The target was a YpoC-like domain-containing protein from Bacillaceae.

Target sequence: MNDQSMTASDLLEEWNGMKAQLEDVFRKREQKNAKLLMEKGIALFNQFLNIANDLDVSIGKVISYDELDVKPVNLKERLEFIISRPHLYHSYRQLSELMIELQKLYVKNELIKKSSSRKS

Starting nanobody, numbered sequentially along the chain: QLQLVESGGGLVQPGGSLRLSCEASGFTVSSFLMGWYRQAPGKQRELVAFINSESDTLYADSVKGRFTISRDNAKNTVYLQMNSLRPEDTAIYYCAAEDVRNPLLPRYWGKGTPVTVSS

The two are predicted to dock like this:
Amino acid sequence: MNDQSMTASDLLEEWNGMKAQLEDVFRKREQKNAKLLMEKGIALFNQFLNIANDLDVSIGKVISYDELDVKPVNLKERLEFIISRPHLYHSYRQLSELMIELQKLYVKNELIKKSSSRKS
Amino acid sequence: QLQLVESGGGLVQPGGSLRLSCEASGFTVSSFLMGWYRQAPGKQRELVAFINSESDTLYADSVKGRFTISRDNAKNTVYLQMNSLRPEDTAIYYCAAEDVRNPLLPRYWGKGTPVTVSS
Repeated sequence: MNDQSMTASDLLEEWNGMKAQLEDVFRKREQKNAKLLMEKGIALFNQFLNIANDLDVSIGKVISYDELDVKPVNLKERLEFIISRPHLYHSYRQLSELMIELQKLYVKNELIKKSSSRKS
Repeated sequence: QLQLVESGGGLVQPGGSLRLSCEASGFTVSSFLMGWYRQAPGKQRELVAFINSESDTLYADSVKGRFTISRDNAKNTVYLQMNSLRPEDTAIYYCAAEDVRNPLLPRYWGKGTPVTVSS
């Protein structure tokens, strides 16, 4: 697996493998480790957003959250809370919810693409 | 445009040391979540170590105390100092870069540098 992107399946496997470790560090109140693992989880979610929206962006180019076709509701507010407070267990729960919501939206959108032509 | 180039891998005896380098171009390593992963033949790629923009670090339990991740911002390079190497550390080691605060950027991987620990 040496390409510059991963499939959504690969990415979800990585996230699911992290959840046990996240539960463990939060249970043990290891705040620095929880923060770092949460930062990794946030990065996985961001990469999943890119995959779900078929984005091909260069470094330094920014597109508004409001312009994304496939995204959980209130994404900007929810994700900004998580990014600003990654050490909170509540942030982990919210990130987990965002992952599930995006996965469902991704699967729905992929089914639509298979049954009809995706608009340009 | 973004590139990560790993180097420093090779053949080493058990108990030996290697220092891996990951030189970045097209972005500044100090602004990214940088990590080392490894993949042994027939196994899943696994996380080895992370360093974030605040220089906080995390290590897999299997390497804790033996490996050290670090960053040299002047050289735009991330390192993995691997000490007390064991045969189970044999793998291809990959550098990865992720921007936590820019959700529209993909994760970037290097091509990998092989490490073999054998007598």

All structures and binding effects here were computed, and only experiments could confirm them.

## Variant 1: positions 50 and 57

Two mutations were made in the binder's CDR2 loop, F to D at position 50 and T to I at position 57. F50 had rested against target L36 and K40, while T57 only grazed L36. The pair was predicted to be neutral, so the starting nanobody remained the parent sequence. D50 formed a salt bridge with K40 but lost L36, and I57 stayed peripheral. The new charge pair may have offset the lost hydrophobic contact.

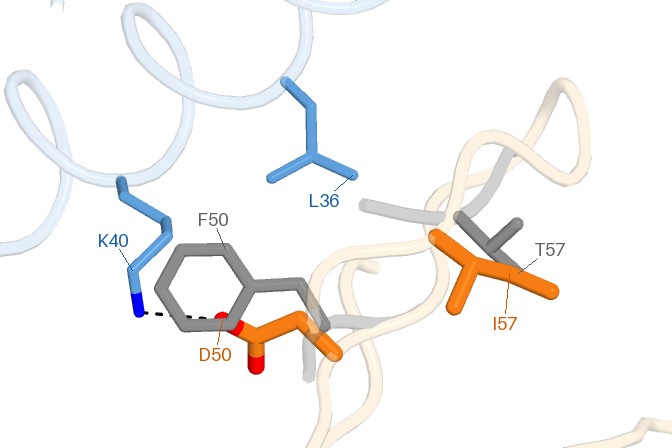
F to D at position 50 and T to I at position 57, with old side chains gray, new ones orange, and target L36 and K40 blue. Here and below, any dashes link polar atoms that lie close in one sampled model; the text goes by what most predictions agree on, which may be fewer bonds.

## Variant 2: position 104

In CDR3, L to M at position 104 replaced a leucine that touched target I63. The variant scored below the parent sequence. Its binding geometry could not be modelled reliably, leaving no contacts to explain the decline.

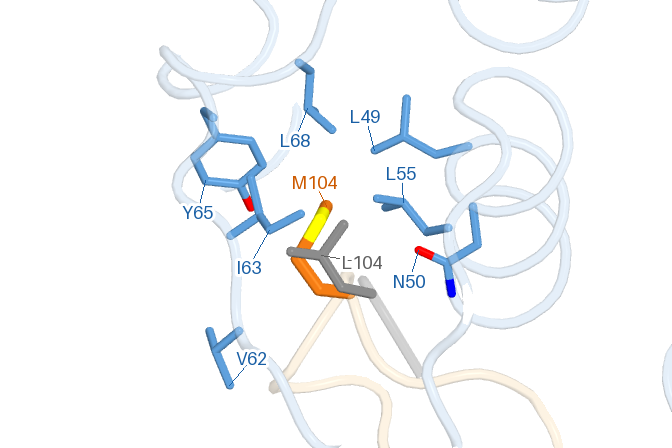
L to M at position 104, with target V62, I63, Y65 and L68.

## Variant 3: positions 50 and 104

F to E at position 50 was combined with L to F at position 104. F50 had contacted target L36 and K40, and L104 had contacted target I63. Together the mutations were predicted to be deleterious. The modelled complex was again too uncertain to interpret, and neither could be blamed individually.

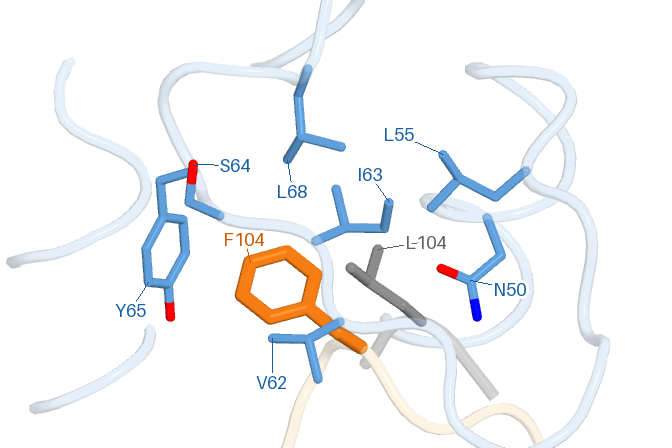
L to F at position 104, with target I63, S64, Y65 and L68.

## Variant 4: position 58

L to M at position 58 altered a CDR2 residue lying against N33, L36 and L37 on a target helix. This variant was expected to be a much stronger binder and became the parent sequence. M58 retained L36 and L37, while binder Q44 gained a hydrogen bond to target D10 and binder L104 reached target L68. Unbranched, flexible methionine may have fitted the two leucines more comfortably, letting the whole nanobody settle.

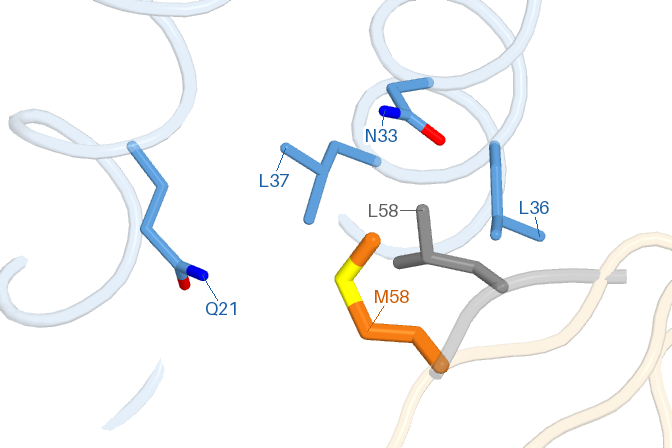
L to M at position 58, with target N33, L36 and L37.

## Variant 5: positions 99 and 107

CDR3 received D to S at position 99 and R to T at position 107. D99 had only brushed target N46. R107 had lain against target Q47 and hydrogen-bonded to it through the backbone, but also sat near the like charge of target K40. The combination was predicted to be beneficial, and both mutations were carried forward. The S99 backbone now hydrogen-bonded to N46, and T107 formed a hydrogen bond with Q47. Reduced repulsion, better anchoring of the loop, or both could have contributed.

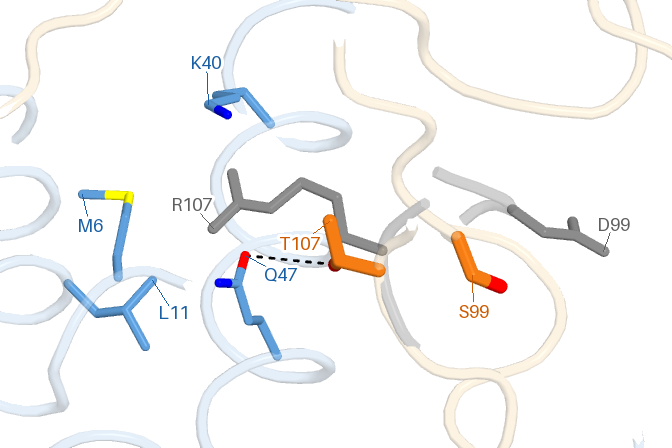
R to T at position 107 and D to S at position 99, with target K40 and Q47.

## Variant 6: position 104

L to F at position 104 was next made alone, in a parent sequence whose leucine touched target I63, S64, Y65 and L68. The variant scored above that sequence and replaced it. F104 kept those neighbors and added V62, suggesting that the larger ring covered this mostly hydrophobic patch more fully. The decline in variant 3 therefore probably arose from E50 or from the different sequence background.

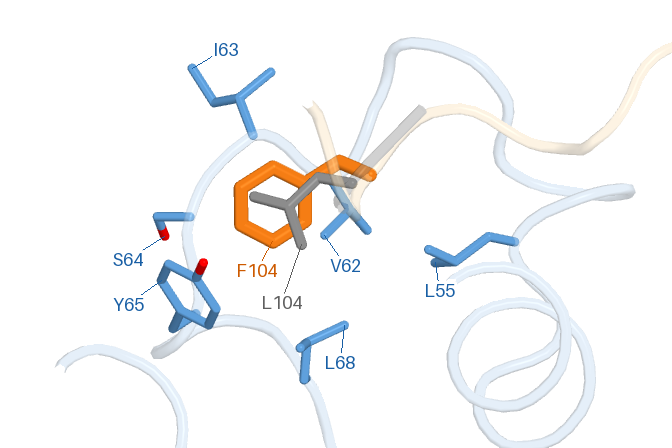
L to F at position 104, with target V62, I63, S64, Y65 and L68.

## Variant 7: positions 50 and 106

F to R at position 50 accompanied P to V at position 106. F50 had leaned on target L36 and K40, and P106, in CDR3, on target I59. A much weaker binder was expected. R50 lost L36 and brought a positive charge beside K40, while V106 shifted to target V57. Framework contacts with target Q4 and M6 also disappeared. Repulsion added to lost packing was a plausible cause, although removing proline could also have loosened CDR3.

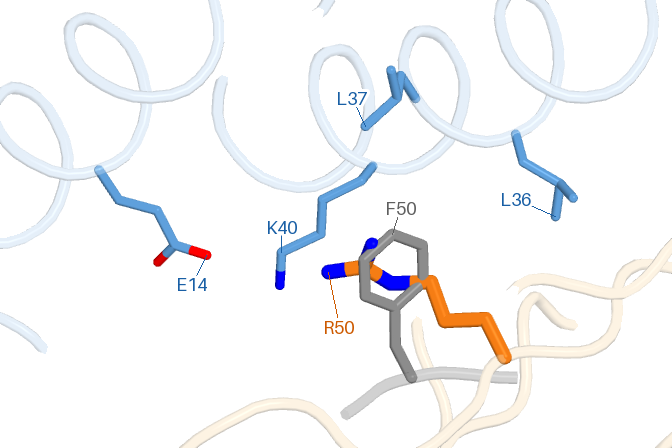
F to R at position 50, with target L36, L37 and K40.

## Variant 8: positions 104 and 106

This variant carried F to L at position 104 and P to E at position 106. F104 had covered target V62 through Y65 and L68, and P106 had touched target I59. It scored below the parent sequence. L104 gave up V62, while E106 lay along target L55, D56 and V57, hydrogen-bonding to the backbone of the latter two. Binder L105 and T107 lost their hydrogen bonds to target N50 and Q47, so the new interactions apparently did not repay the losses.

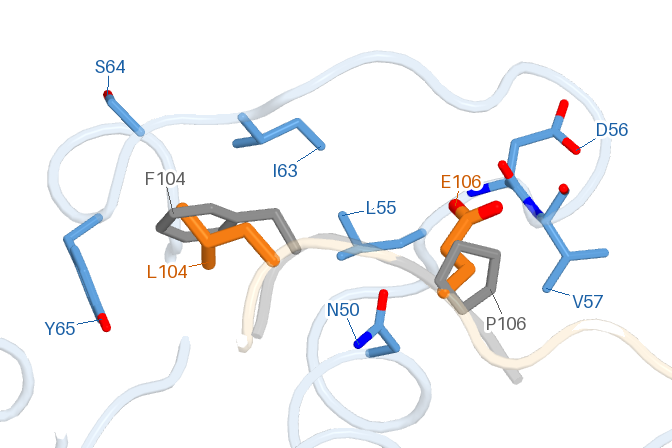
F to L at position 104 and P to E at position 106, with target L55, D56, V57 and I63.

## Variant 9: position 104

F to Y at position 104 added a hydroxyl to the ring seated among target V62 through Y65 and L68. The mutation was predicted to be deleterious. Y104 no longer touched V62 or L68, and binder L105 lost its backbone hydrogen bond to target N50. A polar group is costly to bury among hydrophobic side chains and may have displaced the ring.

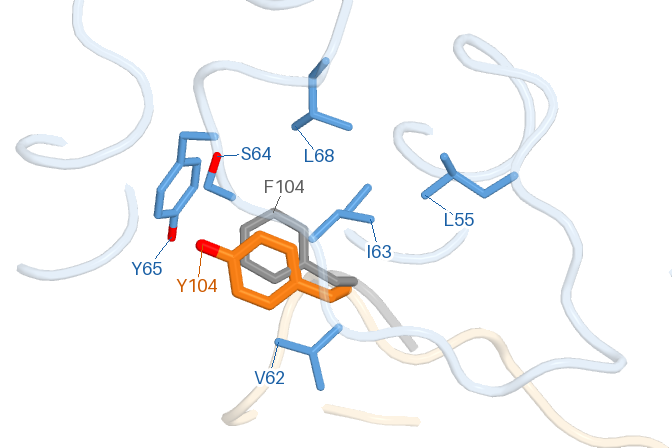
F to Y at position 104, with target V62, I63, Y65 and L68.

## Variant 10: position 105

L to V at position 105 shortened a CDR3 residue whose backbone hydrogen-bonded to target N50. The variant scored about level with the parent sequence and was not adopted. V105 made only a glancing contact with N50, suggesting that neither the leucine nor that bond was essential.

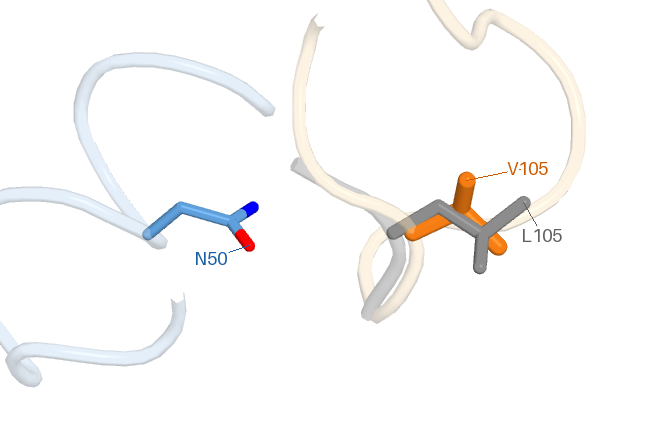
L to V at position 105, with target N50.

## Variant 11: positions 99 and 104

S to D at position 99 was paired with F to Y at position 104. The S99 backbone had bonded to target N46, and F104 had occupied the patch around target V62 and L68. The pair was predicted to be strongly deleterious. D99 had no persistent partner, Y104 lost L68, and binder V100 lost its contacts with target I42 and N46. Because tyrosine alone had cost less, aspartate probably added to the damage, perhaps by unsettling the loop beside N46.

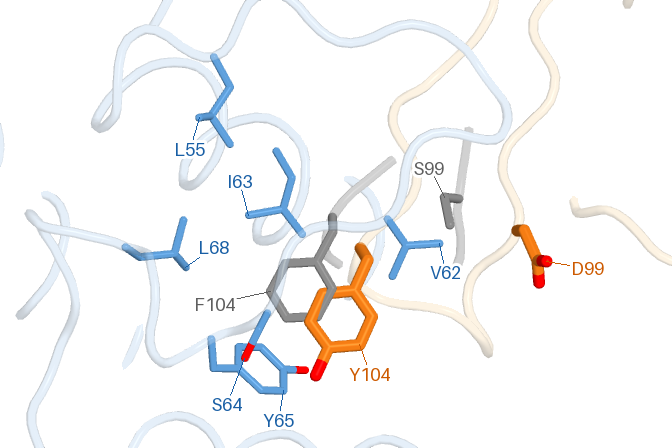
F to Y at position 104 and S to D at position 99, with target V62, Y65 and L68.

## Variant 12: position 32

In CDR1, F to Y at position 32 changed a residue with no consistent target contact. The predicted effect was neutral, and the parent sequence was retained. Y32 was equally unengaged, which probably explained the tolerance. The bond between binder L105 and target N50 disappeared without evident cost.

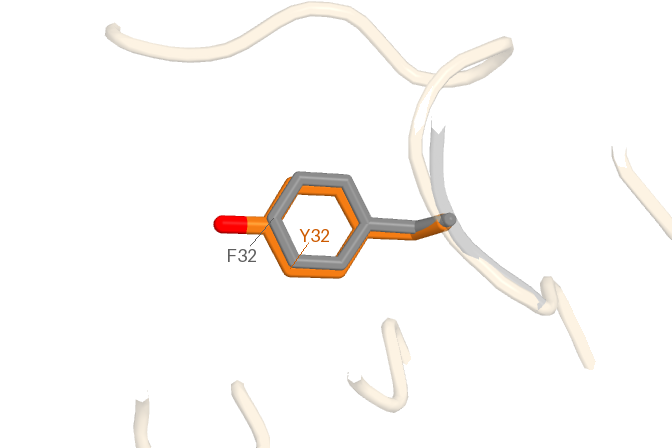
F to Y at position 32, with no target residue near enough to show.

## Variant 13: position 52

N to Y at position 52 enlarged a CDR2 residue that touched target L36 and hydrogen-bonded to target E39. The variant scored far below the parent sequence. Y52 lay against E39 without the hydrogen bond and lost L36. Binder E54 also lost its salt bridge to target K35, and binder M58 its contact with target N33. The bulky ring probably pushed CDR2 out of position on the helix.

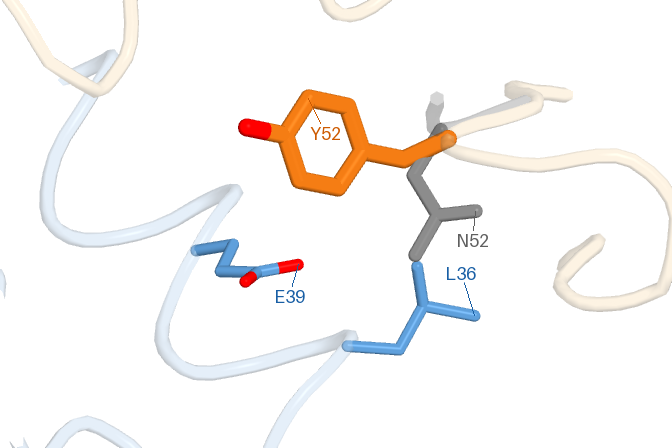
N to Y at position 52, with target L36 and E39.

## Variant 14: position 104

F to I at position 104 put a branched aliphatic side chain where the ring had met target V62 through Y65 and L68. The result was expected to be a weaker binder. I104 merely skimmed target N50, L55, V62 and S64. Hydrophobicity alone thus seemed insufficient without the reach and shape of phenylalanine.

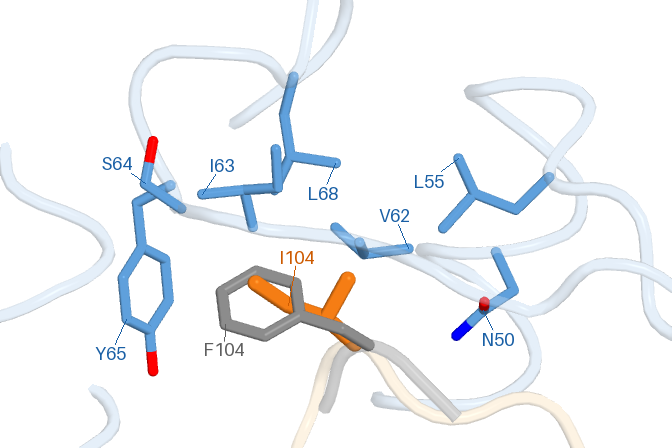
F to I at position 104, with target N50, L55, V62 and S64.

## Variant 15: position 104

F to S at position 104 exchanged the ring on that same target patch for a small polar group. This mutation was predicted to be deleterious. S104 touched target I63 and hydrogen-bonded to its backbone but left the rest of the patch uncovered. The bond apparently could not replace broad nonpolar packing.

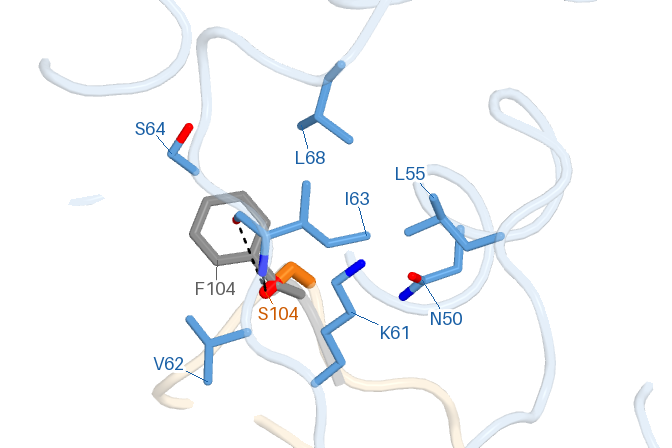
F to S at position 104, with target V62, I63, S64 and L68.

## Variant 16: position 56

D to Y at position 56 replaced a CDR2 aspartate that contacted target K32 and L36 and formed a salt bridge with the lysine. Binding was expected to be about unchanged, and the parent sequence was kept. Y56 touched both residues without the salt bridge, so its larger surface may have compensated for the missing charge.

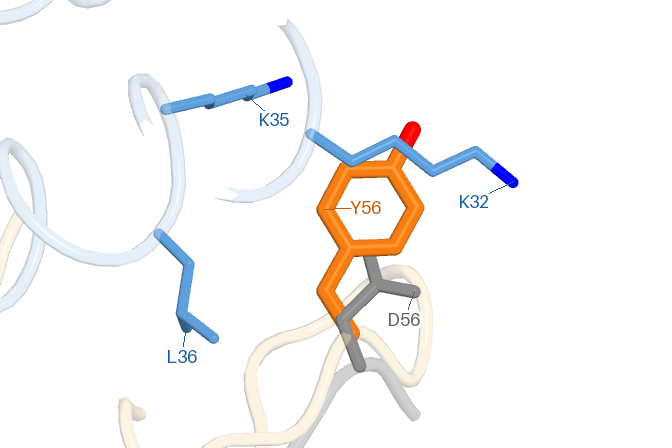
D to Y at position 56, with target K32, K35 and L36.

## Variant 17: position 33

L to N at position 33 introduced an amide where a CDR1 leucine had rested against target K40. The variant scored below the parent sequence. The new asparagine hydrogen-bonded to target E39 but lost K40, and binder M58 lost contact with target N33. Nonpolar packing along the lysine's hydrocarbon stem was probably worth more than the added bond.

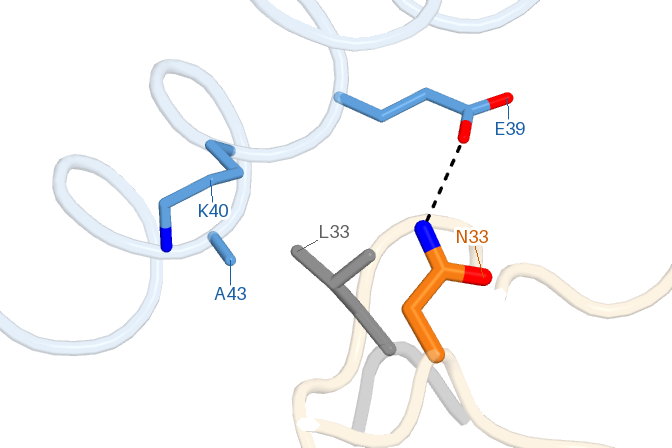
L to N at position 33, with target E39, K40 and A43.

## The resulting design

Variant 6 was the best overall and was expected to be a much stronger binder than the starting nanobody. It carried L to M at position 58, D to S at position 99, L to F at position 104 and R to T at position 107.

Final sequence: QLQLVESGGGLVQPGGSLRLSCEASGFTVSSFLMGWYRQAPGKQRELVAFINSESDTMYADSVKGRFTISRDNAKNTVYLQMNSLRPEDTAIYYCAAESVRNPFLPTYWGKGTPVTVSS

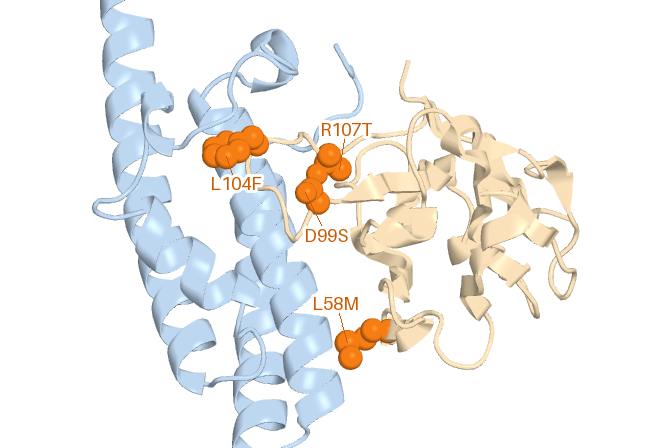
The final complex, with the target pale blue, the binder pale orange, and side chains that differ from the start as orange spheres.

Along the target helix from K32 to K40, the predictions favored nonpolar packing bordered by well-fitted polar groups. Flexible methionine at binder position 58, against target L36 and L37, gave the largest predicted gain. Compact asparagine at 52 suited target E39 far better than tyrosine did. Target K40 was surrounded by binder L33, L47 and F50, with a hydrogen bond from Y37 and a salt bridge from E98. The results argued against asparagine at 33 and, less directly, against positive charge near this lysine.

In CDR3, the predictions favored phenylalanine at 104 for the patch spanning target V62 through Y65 and L68, over smaller, aliphatic or hydroxyl-bearing alternatives. Small, uncharged serine at 99 and threonine at 107 were preferred as a pair beside target N46 and Q47, with aspartate at 99 best avoided. Keeping proline at 106 was the cautious choice, since it was changed only alongside other mutations. Binder positions 32, 56 and 105 tolerated the substitutions tried. Across the interface, the predictions generally favored preserving close packing over trading it for a new hydrogen bond.